# Tuning a minibinder against a DUF995 protein

The target is a DUF995 domain-containing protein from Mesorhizobium, or possibly one domain of it.

Target sequence: MWDDMRSLIVLTTSTGLPRPRTNRDRERSWSARLAPLLVICGQLAFSGAAHAANEKTSKPEEATVTVPTAFELQLLYADHTWIWKDGAAYFGKADRPLRAWTSGQDSASVAEGKWLVMNNGKMCMDLAWRSKSYKGKQQRTCYSHRIKGGSIEQRKDPDGEWYGFKRTPEDPSDEYRKFEVGDTKSAQFEETRKLIDSKN

Starting minibinder, 87 residues: MIIVEAEVPTPDGKDTLKGRVEYDPDTKILTIKITHKGKTKTVTYKLEFDKDNPDYPTTDVEYDKEGLSRLFKIIVQANPDLFKDIL

Predicted structure:
Amino acid sequence: MWDDMRSLIVLTTSTGLPRPRTNRDRERSWSARLAPLLVICGQLAFSGAAHAANEKTSKPEEATVTVPTAFELQLLYADHTWIWKDGAAYFGKADRPLRAWTSGQDSASVAEGKWLVMNNGKMCMDLAWRSKSYKGKQQRTCYSHRIKGGSIEQRKDPDGEWYGFKRTPEDPSDEYRKFEVGDTKSAQFEETRKLIDSKN
Amino acid sequence: MIIVEAEVPTPDGKDTLKGRVEYDPDTKILTIKITHKGKTKTVTYKLEFDKDNPDYPTTDVEYDKEGLSRLFKIIVQANPDLFKDIL
Repeated sequence: MWDDMRSLIVLTTSTGLPRPRTNRDRERSWSARLAPLLVICGQLAFSGAAHAANEKTSKPEEATVTVPTAFELQLLYADHTWIWKDGAAYFGKADRPLRAWTSGQDSASVAEGKWLVMNNGKMCMDLAWRSKSYKGKQQRTCYSHRIKGGSIEQRKDPDGEWYGFKRTPEDPSDEYRKFEVGDTKSAQFEETRKLIDSKN
Repeated sequence: MIIVEAEVPTPDGKDTLKGRVEYDPDTKILTIKITHKGKTKTVTYKLEFDKDNPDYPTTDVEYDKEGLSRLFKIIVQANPDLFKDIL
């Protein structure tokens, strides 16, 4: 699976350098350079390698599918830091500010903007990314959420695959395990911002 | 007033947190009382967001007992520190 934030950076405007993935959790892609609608499934991972065993054993029937409300999404995202391999985003509570960063010598970038949640199960990030060589316009990226059998699944809109966000029972591959309460990566944001803003 | 008793596993999976969820749809006040090993923690929410923000319509959501049980689980999942004081 890849770092969605880096995919967003590569794809949001013209000047970001595409970067081949380094080896990470396996999903690198230049799909990084496939970003907007081109990186169609920035992380196709997701079918959940949750083995079919979890989906096949003893399930009598399809569980009802619902969507979390905006209030429920607010609880999940507000005052949390979503951490990816090479970056993080902090979802501020008051007035919903959003700050994000990625690291990397030639791809260090920061973004600022706002986040929002909707009663149709979406969380959207309105971010403008910038680096030393690149200053993007504000772009919106949304994630959809659904609830099946008490488990929350997520996908990157519009065409990402559904993967486990917070399952019941918990699964080590749940994306929500990458969330921390509070602004836990603010130092890394500031370091990245200073790097980008330095004259050298 | 709608009242439901709900449960969720502790994060380590070794125990169960029990909660009483009370929701008043007229005032939109949600109260959660978590009791564990004789200790009690109470948390209160108002289900009303900025009314001038169309992305936070608080009046579009109705909660029944099943919905309140779901909401209890989400609150515990999103706030793992809720039970540190009572474990």

The site centres on a target helix carrying the hydrophobic Phe71, Leu75 and Leu76 and the acidic Glu72. Around it lie the target's Thr69, His80, Lys166, Tyr176 and the stretch from Leu116 to Asn119. The binder meets this surface with its first helix, its fourth strand and several loop residues.

All structures and binding changes here are computed by a model, not measured. Each step mutates one binder residue in the running best, which begins as the starting design.

## Step 1: Leu71→Ile

Problem: Is the Leu71→Ile variant likely to gain or lose affinity?

Solution: It is predicted to gain, and becomes the running best. Either side chain at this helix position rests against the target's Phe71 and Glu72, but the pose shifts. Binder Leu30 now reaches target Phe71, binder Tyr56 meets target Met118, and binder Asn53 hydrogen-bonds to the target's Val117 backbone, while binder Tyr63 leaves target Glu72. Isoleucine branches closer to the backbone, which may seat the binder better.

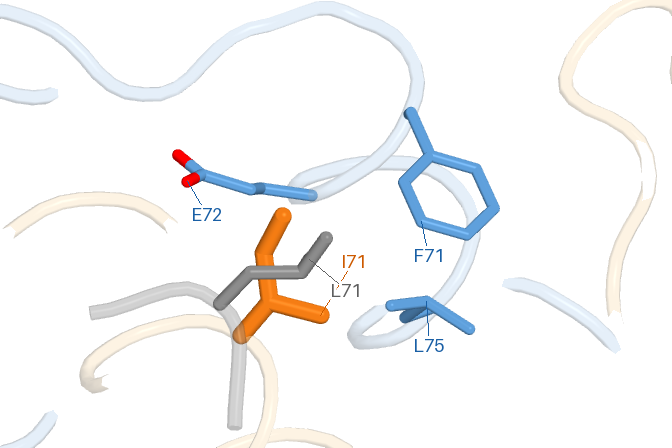
Leu71→Ile beside target Phe71, Glu72 and Leu75, with the old side chain gray, the new one orange and target residues blue. These views use one predicted model apiece and draw its polar contacts as dashes; the discussion ignores those that don't recur across predictions.

## Step 2: Ser69→Ala

Problem: How does Ser69→Ala alter the interaction with the target?

Solution: The modelled interaction is diminished, so serine stays. Neither residue at this helix position keeps hold of the target. Elsewhere, binder Tyr56 gains target Ala70, binder Val61 loses target Thr69, and binder Gln77 loses its hydrogen bond to target Lys166. The cost appears to be indirect.

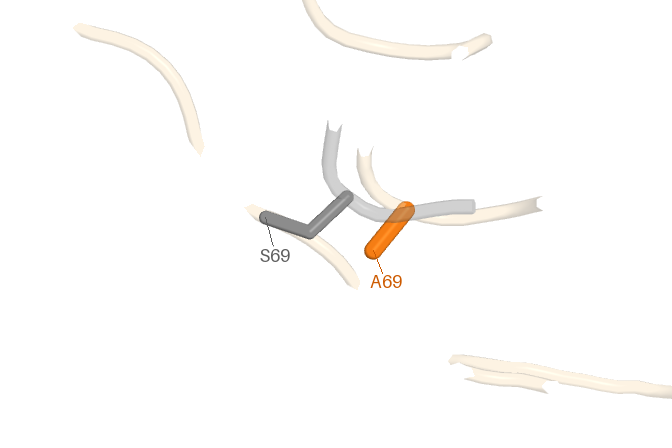
Ser69→Ala, with no target residue near enough to draw.

## Step 3: Ala78→His

Problem: If built, would the Ala78→His variant beat the running best?

Solution: Probably not; it is predicted to fall far short, and is dropped. In the binder's helix, Ala78 hydrogen-bonds through its backbone to target His80. Histidine loses that bond and leans on the target's Lys166 and Tyr176, while binder Gln77 stops packing against that lysine. The ring is probably too bulky for such a close approach.

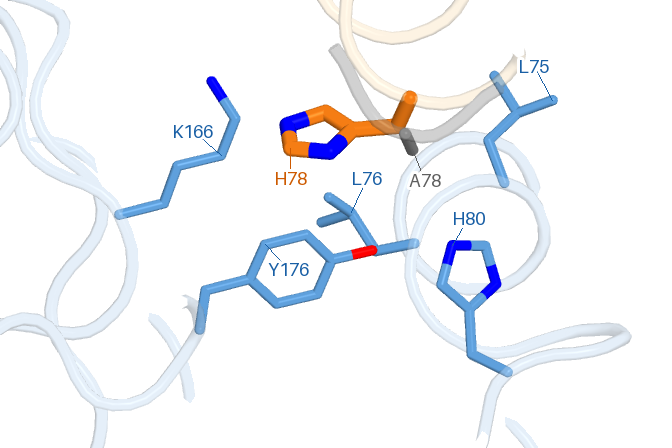
Ala78→His among target Leu75, Leu76, His80, Lys166 and Tyr176.

## Step 4: Pro57→Tyr

Problem: Would Pro57→Tyr make the binder better?

Solution: Probably not; predicted binding looks unchanged, and proline stays. This loop proline only grazes target Asn119, whereas tyrosine bonds to it through its own backbone, a more versatile hydrogen-bonding partner than proline's. Binder Asn53 loses its bond to target Val117, however, so the changes may cancel.

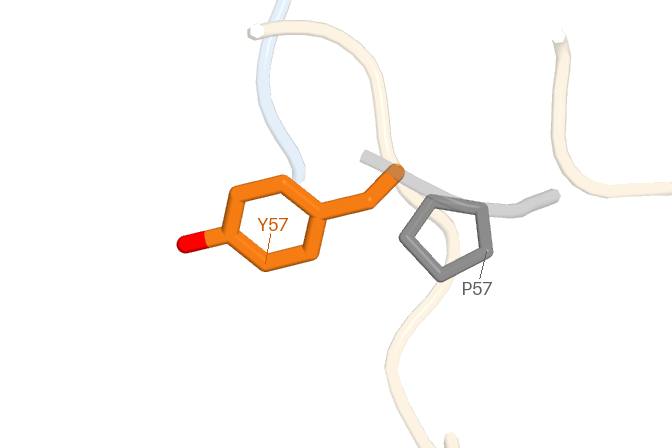
Pro57→Tyr, with no target residue within drawing range.

## Step 5: Asp81→Gln

Problem: Does Asp81→Gln raise, lower or preserve binding?

Solution: It raises predicted binding and joins Ile71 in the running best. In the loop after the binder's helix, aspartate has no lasting partner, but glutamine settles against target Val181. A longer, uncharged side chain plausibly suits this hydrophobic neighbour better than a carboxylate, which prefers water.

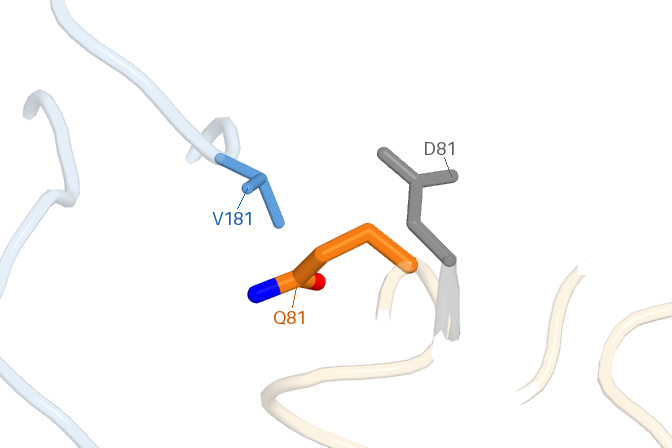
Asp81→Gln beside target Val181.

## Step 6: Gln77→Ser

Problem: Is Gln77→Ser likely to gain or lose affinity?

Solution: Likely neither; computed affinity holds, and glutamine stays. From the helix, Gln77 both hydrogen-bonds to target Lys166 and lies against it. The shorter serine keeps only the bond, while binder Asn53 picks up target Leu116. Glutamine's extra length seems dispensable.

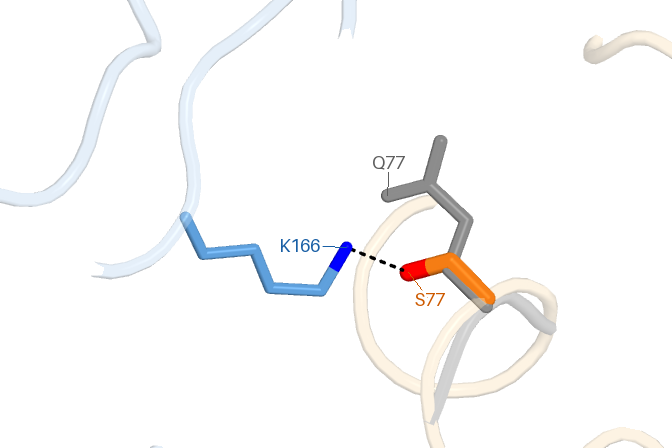
Gln77→Ser beside target Lys166.

## Step 7: Ile71→Leu

Problem: What does Ile71→Leu do to the interaction?

Solution: It diminishes the predicted interaction, so isoleucine stays. The restored leucine still touches target Phe71 and Glu72. The binder's Asp55 and Tyr56 gain contacts, including a salt bridge from Asp55 to target Arg140. But binder Leu30 leaves target Phe71, binder Tyr63 stops packing against target Thr69, and binder Gln77 loses its bond to target Lys166. As in step 1, isoleucine seems to organise the surrounding interface better.

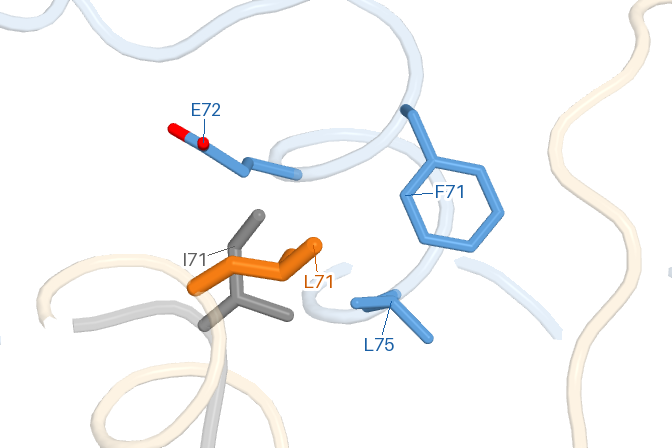
Ile71→Leu facing target Phe71, Glu72 and Leu75.

## Step 8: Gln77→Met

Problem: Would a Gln77→Met variant outperform the running best?

Solution: Probably not; they are expected to be even, and glutamine remains. Methionine keeps the packing against target Lys166 but gives up the hydrogen bond. The pose shifts, adding hydrogen bonds from the binder's Thr59 backbone to target Asn119, and from binder Arg70 to the target's Thr66 and Val67 backbone. These may offset the loss.

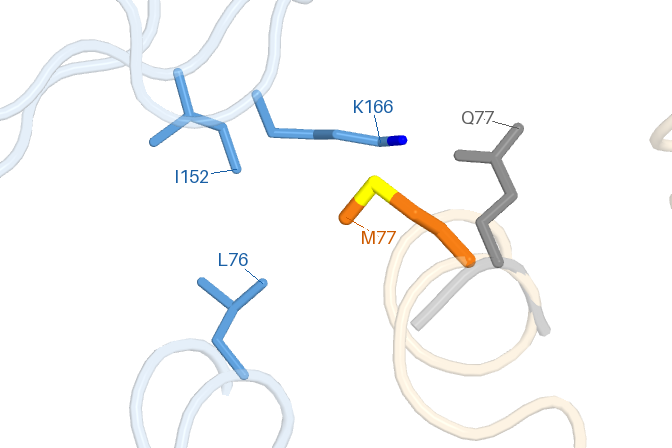
Gln77→Met near target Leu76, Ile152 and Lys166, with the old binder overlaid on the new pose.

## Step 9: Tyr56→Ile

Problem: Would Tyr56→Ile improve the binder?

Solution: Probably not; modelled binding is about the same, so tyrosine stays. This loop tyrosine touches target Met118, and isoleucine reaches target Val117 as well. The binder repositions, and its Asp55 forms a salt bridge with target Arg140. The contacts do not explain why these additions bring no benefit.

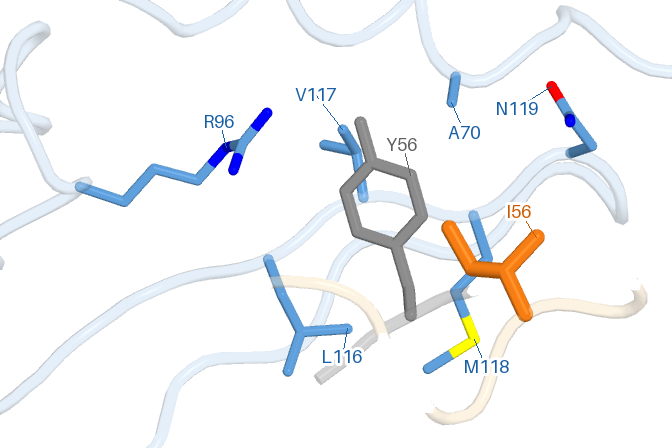
Tyr56→Ile near target Arg96 and Leu116 through Asn119.

## Step 10: Asp50→Tyr

Problem: Is binding raised, lowered or preserved by Asp50→Tyr?

Solution: It is preserved in the prediction, and aspartate stays. The loop aspartate has no stable contact in the running best, and tyrosine merely brushes the target's Ala70, Arg96 and Val117. The ring probably buries too little surface to matter.

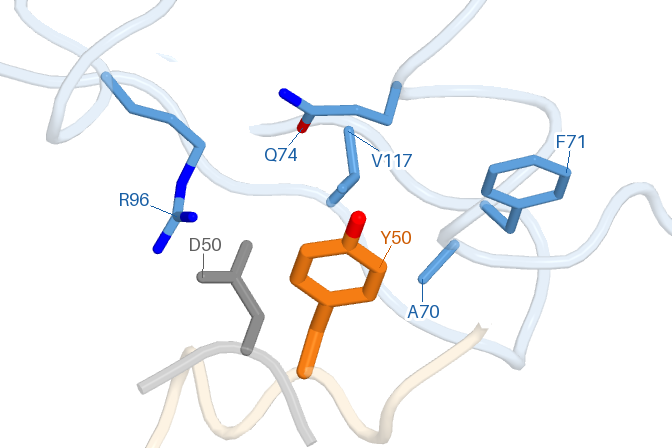
Asp50→Tyr near target Ala70, Arg96 and Val117, with the old binder overlaid on the new pose.

## Step 11: Val61→Tyr

Problem: Should Val61→Tyr gain or lose affinity?

Solution: It is expected to lose affinity, so valine stays. Both residues at this loop position rest on target Thr69, and the contacts offer no explanation. A large ring may simply fit less comfortably than compact valine.

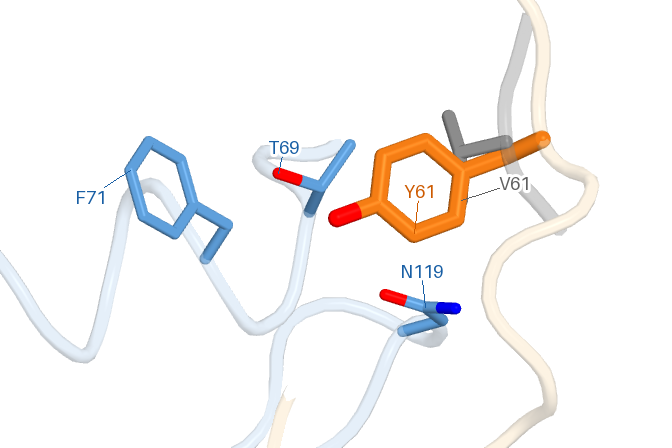
Val61→Tyr beside target Thr69, Phe71 and Asn119.

## Step 12: Ala78→Asn

Problem: How does Ala78→Asn change the interaction?

Solution: The computed interaction is greatly diminished, and alanine stays. Asparagine touches target His80 and hydrogen-bonds to the target's Tyr176 and Leu75 backbone. It gives up alanine's backbone bond to His80 and its packing against target Leu76 and Tyr176. The binder's Tyr45, Ile74 and Gln77 also lose packing against target Leu75, Glu72 and Lys166, respectively. New hydrogen bonds apparently cannot repay the disruption of a tight fit.

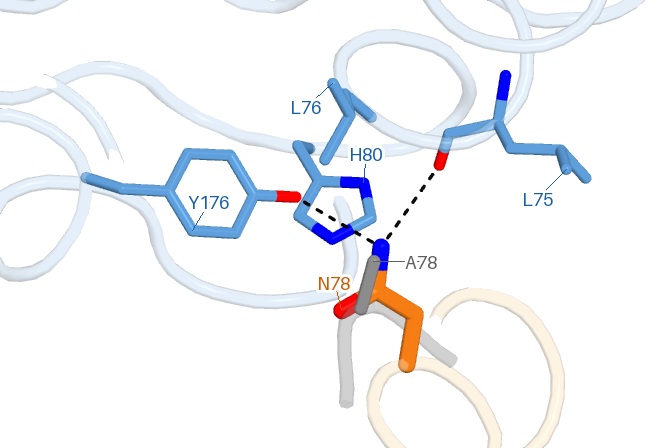
Ala78→Asn among target Leu75, Leu76, His80 and Tyr176.

## Step 13: Asn53→Glu

Problem: If made, would the Asn53→Glu variant beat the running best?

Solution: Probably not; it is predicted to fall short, and is set aside. The loop asparagine skims target Leu116 and Val117, while glutamate finds no consistent partner. A charge may be unwelcome near these hydrophobic residues, though such faint contacts are thin evidence.

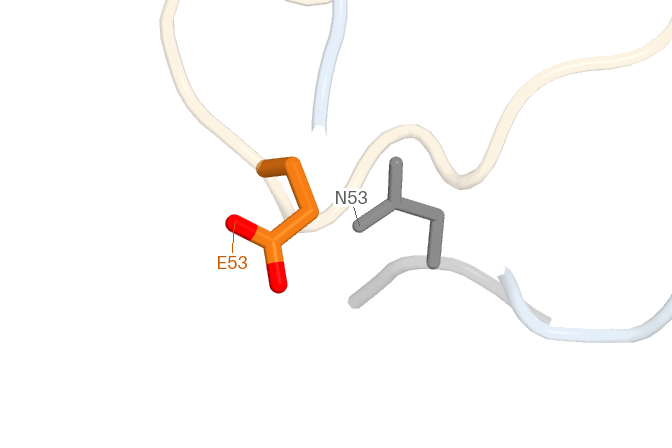
Asn53→Glu, with the old binder overlaid on the new pose and no target residue near enough to draw.

## Step 14: Ile75→Leu

Problem: Would Ile75→Leu make a better binder?

Solution: Probably, yes; predicted binding improves, and it joins Ile71 and Gln81 in the running best. Both side chains at this helix position meet the target's own Leu75. As the pose shifts, binder Arg70 gains packing against target Glu72, and binder Tyr45 leaves target Leu75. Leucine's different branching may let the two helices settle together more favorably.

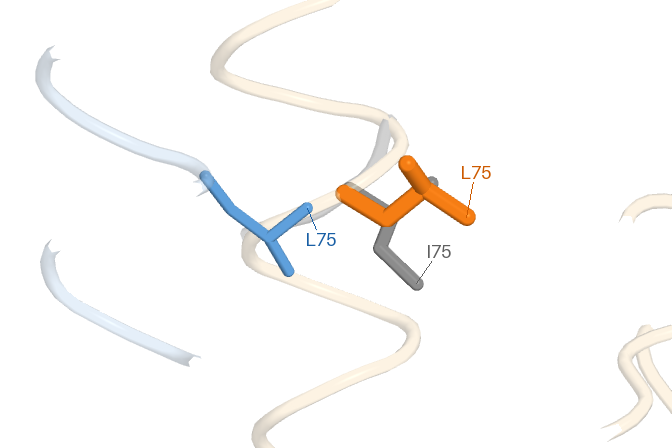
Binder Ile75→Leu facing target Leu75.

## Step 15: Ala78→Ser

Problem: Does Ala78→Ser raise, lower or preserve binding?

Solution: It preserves modelled binding, and alanine is retained. Despite a shift in pose, serine keeps the packing against target Leu76 and Tyr176 and the backbone bond to target His80. It also hydrogen-bonds to the target's Leu75 backbone. Set beside histidine and asparagine, this suggests that size matters more here than polarity.

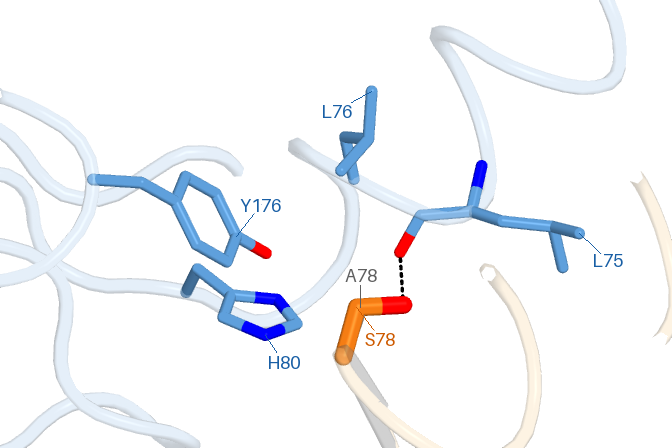
Ala78→Ser among target Leu75, Leu76, His80 and Tyr176.

## Step 16: His36→Tyr

Problem: Is His36→Tyr likely to gain or lose affinity?

Solution: Likely neither; predicted affinity holds, and histidine stays. Neither residue engages the target steadily from this spot on the binder's third strand. Binder Phe49 gains contact with target Gln74, apparently to little effect.

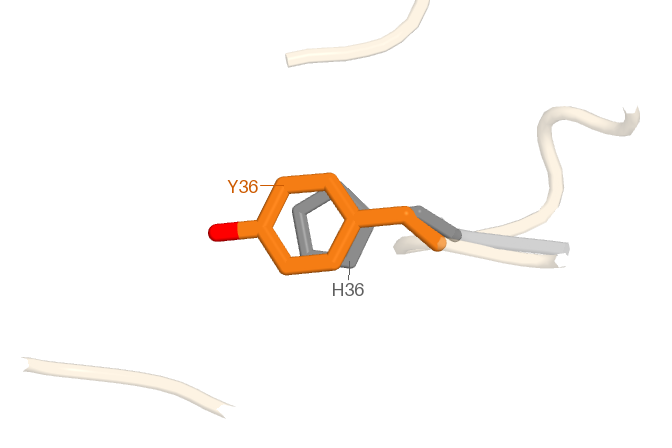
His36→Tyr, with no target residue close enough to show.

## Step 17: Ile71→Phe

Problem: How does Ile71→Phe affect the interaction?

Solution: It leaves the predicted strength about unaltered, so isoleucine stays. The new ring trades target Phe71 and Glu72 for target Leu75, and the pose moves. The binder's Leu30 and Tyr45 leave target Phe71, but binder Val61 moves onto it from target Asn119, and binder Tyr63 hydrogen-bonds to target Glu72. This looks like an alternative arrangement of similar quality.

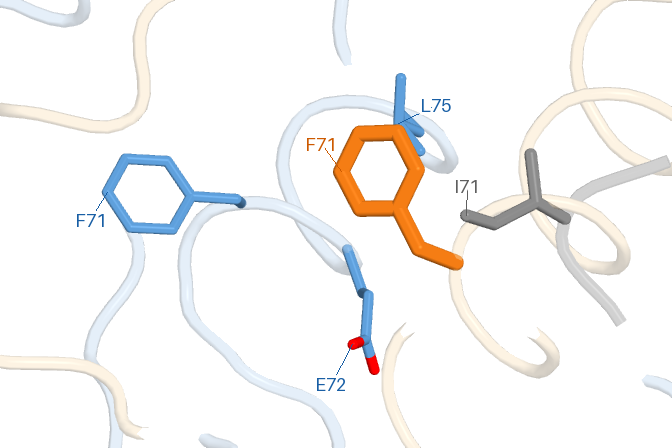
Binder Ile71→Phe beside target Phe71, Glu72 and Leu75.

## What this target wants from a binder

The best design is Leu71→Ile + Ile75→Leu + Asp81→Gln. It is predicted to bind far better than the start, with a confidently modelled interface.

Final sequence: MIIVEAEVPTPDGKDTLKGRVEYDPDTKILTIKITHKGKTKTVTYKLEFDKDNPDYPTTDVEYDKEGLSRIFKILVQANPQLFKDIL

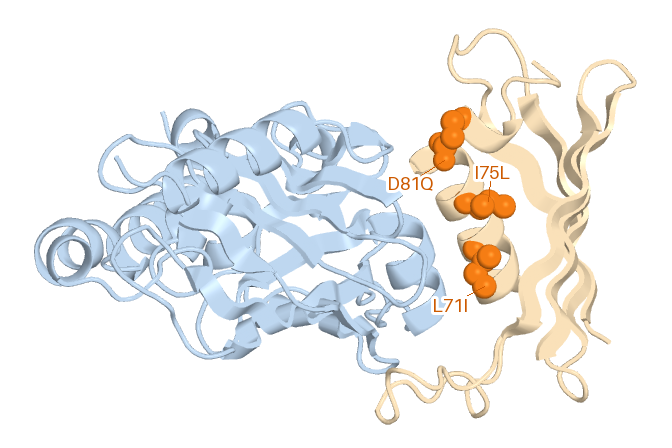
The final complex, with the target pale blue, the binder pale orange and the side chains that differ from the start as orange spheres.

The predictions favor a closely fitted hydrophobic core. The binder's Leu30, Tyr45, Leu47 and Ile71 surround target Phe71, while its Ile74 and Leu75 cover target Leu75, with Ile74 also reaching target Leu76. Shape preferences are local: isoleucine beats leucine at binder position 71, where phenylalanine ties with isoleucine, yet leucine beats isoleucine at 75.

At binder position 78, they favor a small residue, alanine or serine, that tucks against target Leu76 and Tyr176 and keeps the backbone bond to target His80.

Polar residues line the rim. Binder Arg70 forms a salt bridge with target Glu72, and binder Tyr63 hydrogen-bonds to target Thr69, though neither is varied here. Binder position 77 can meet target Lys166 with glutamine, serine or methionine, and position 81 does better with neutral glutamine than aspartate beside target Val181.

Above all, the predictions argue against larger residues such as histidine or asparagine at binder position 78. They also disfavor tyrosine at 61, glutamate at 53 and alanine at 69. Extra loop contacts often leave predicted binding unchanged, so a snug fit along the helix is the better guide.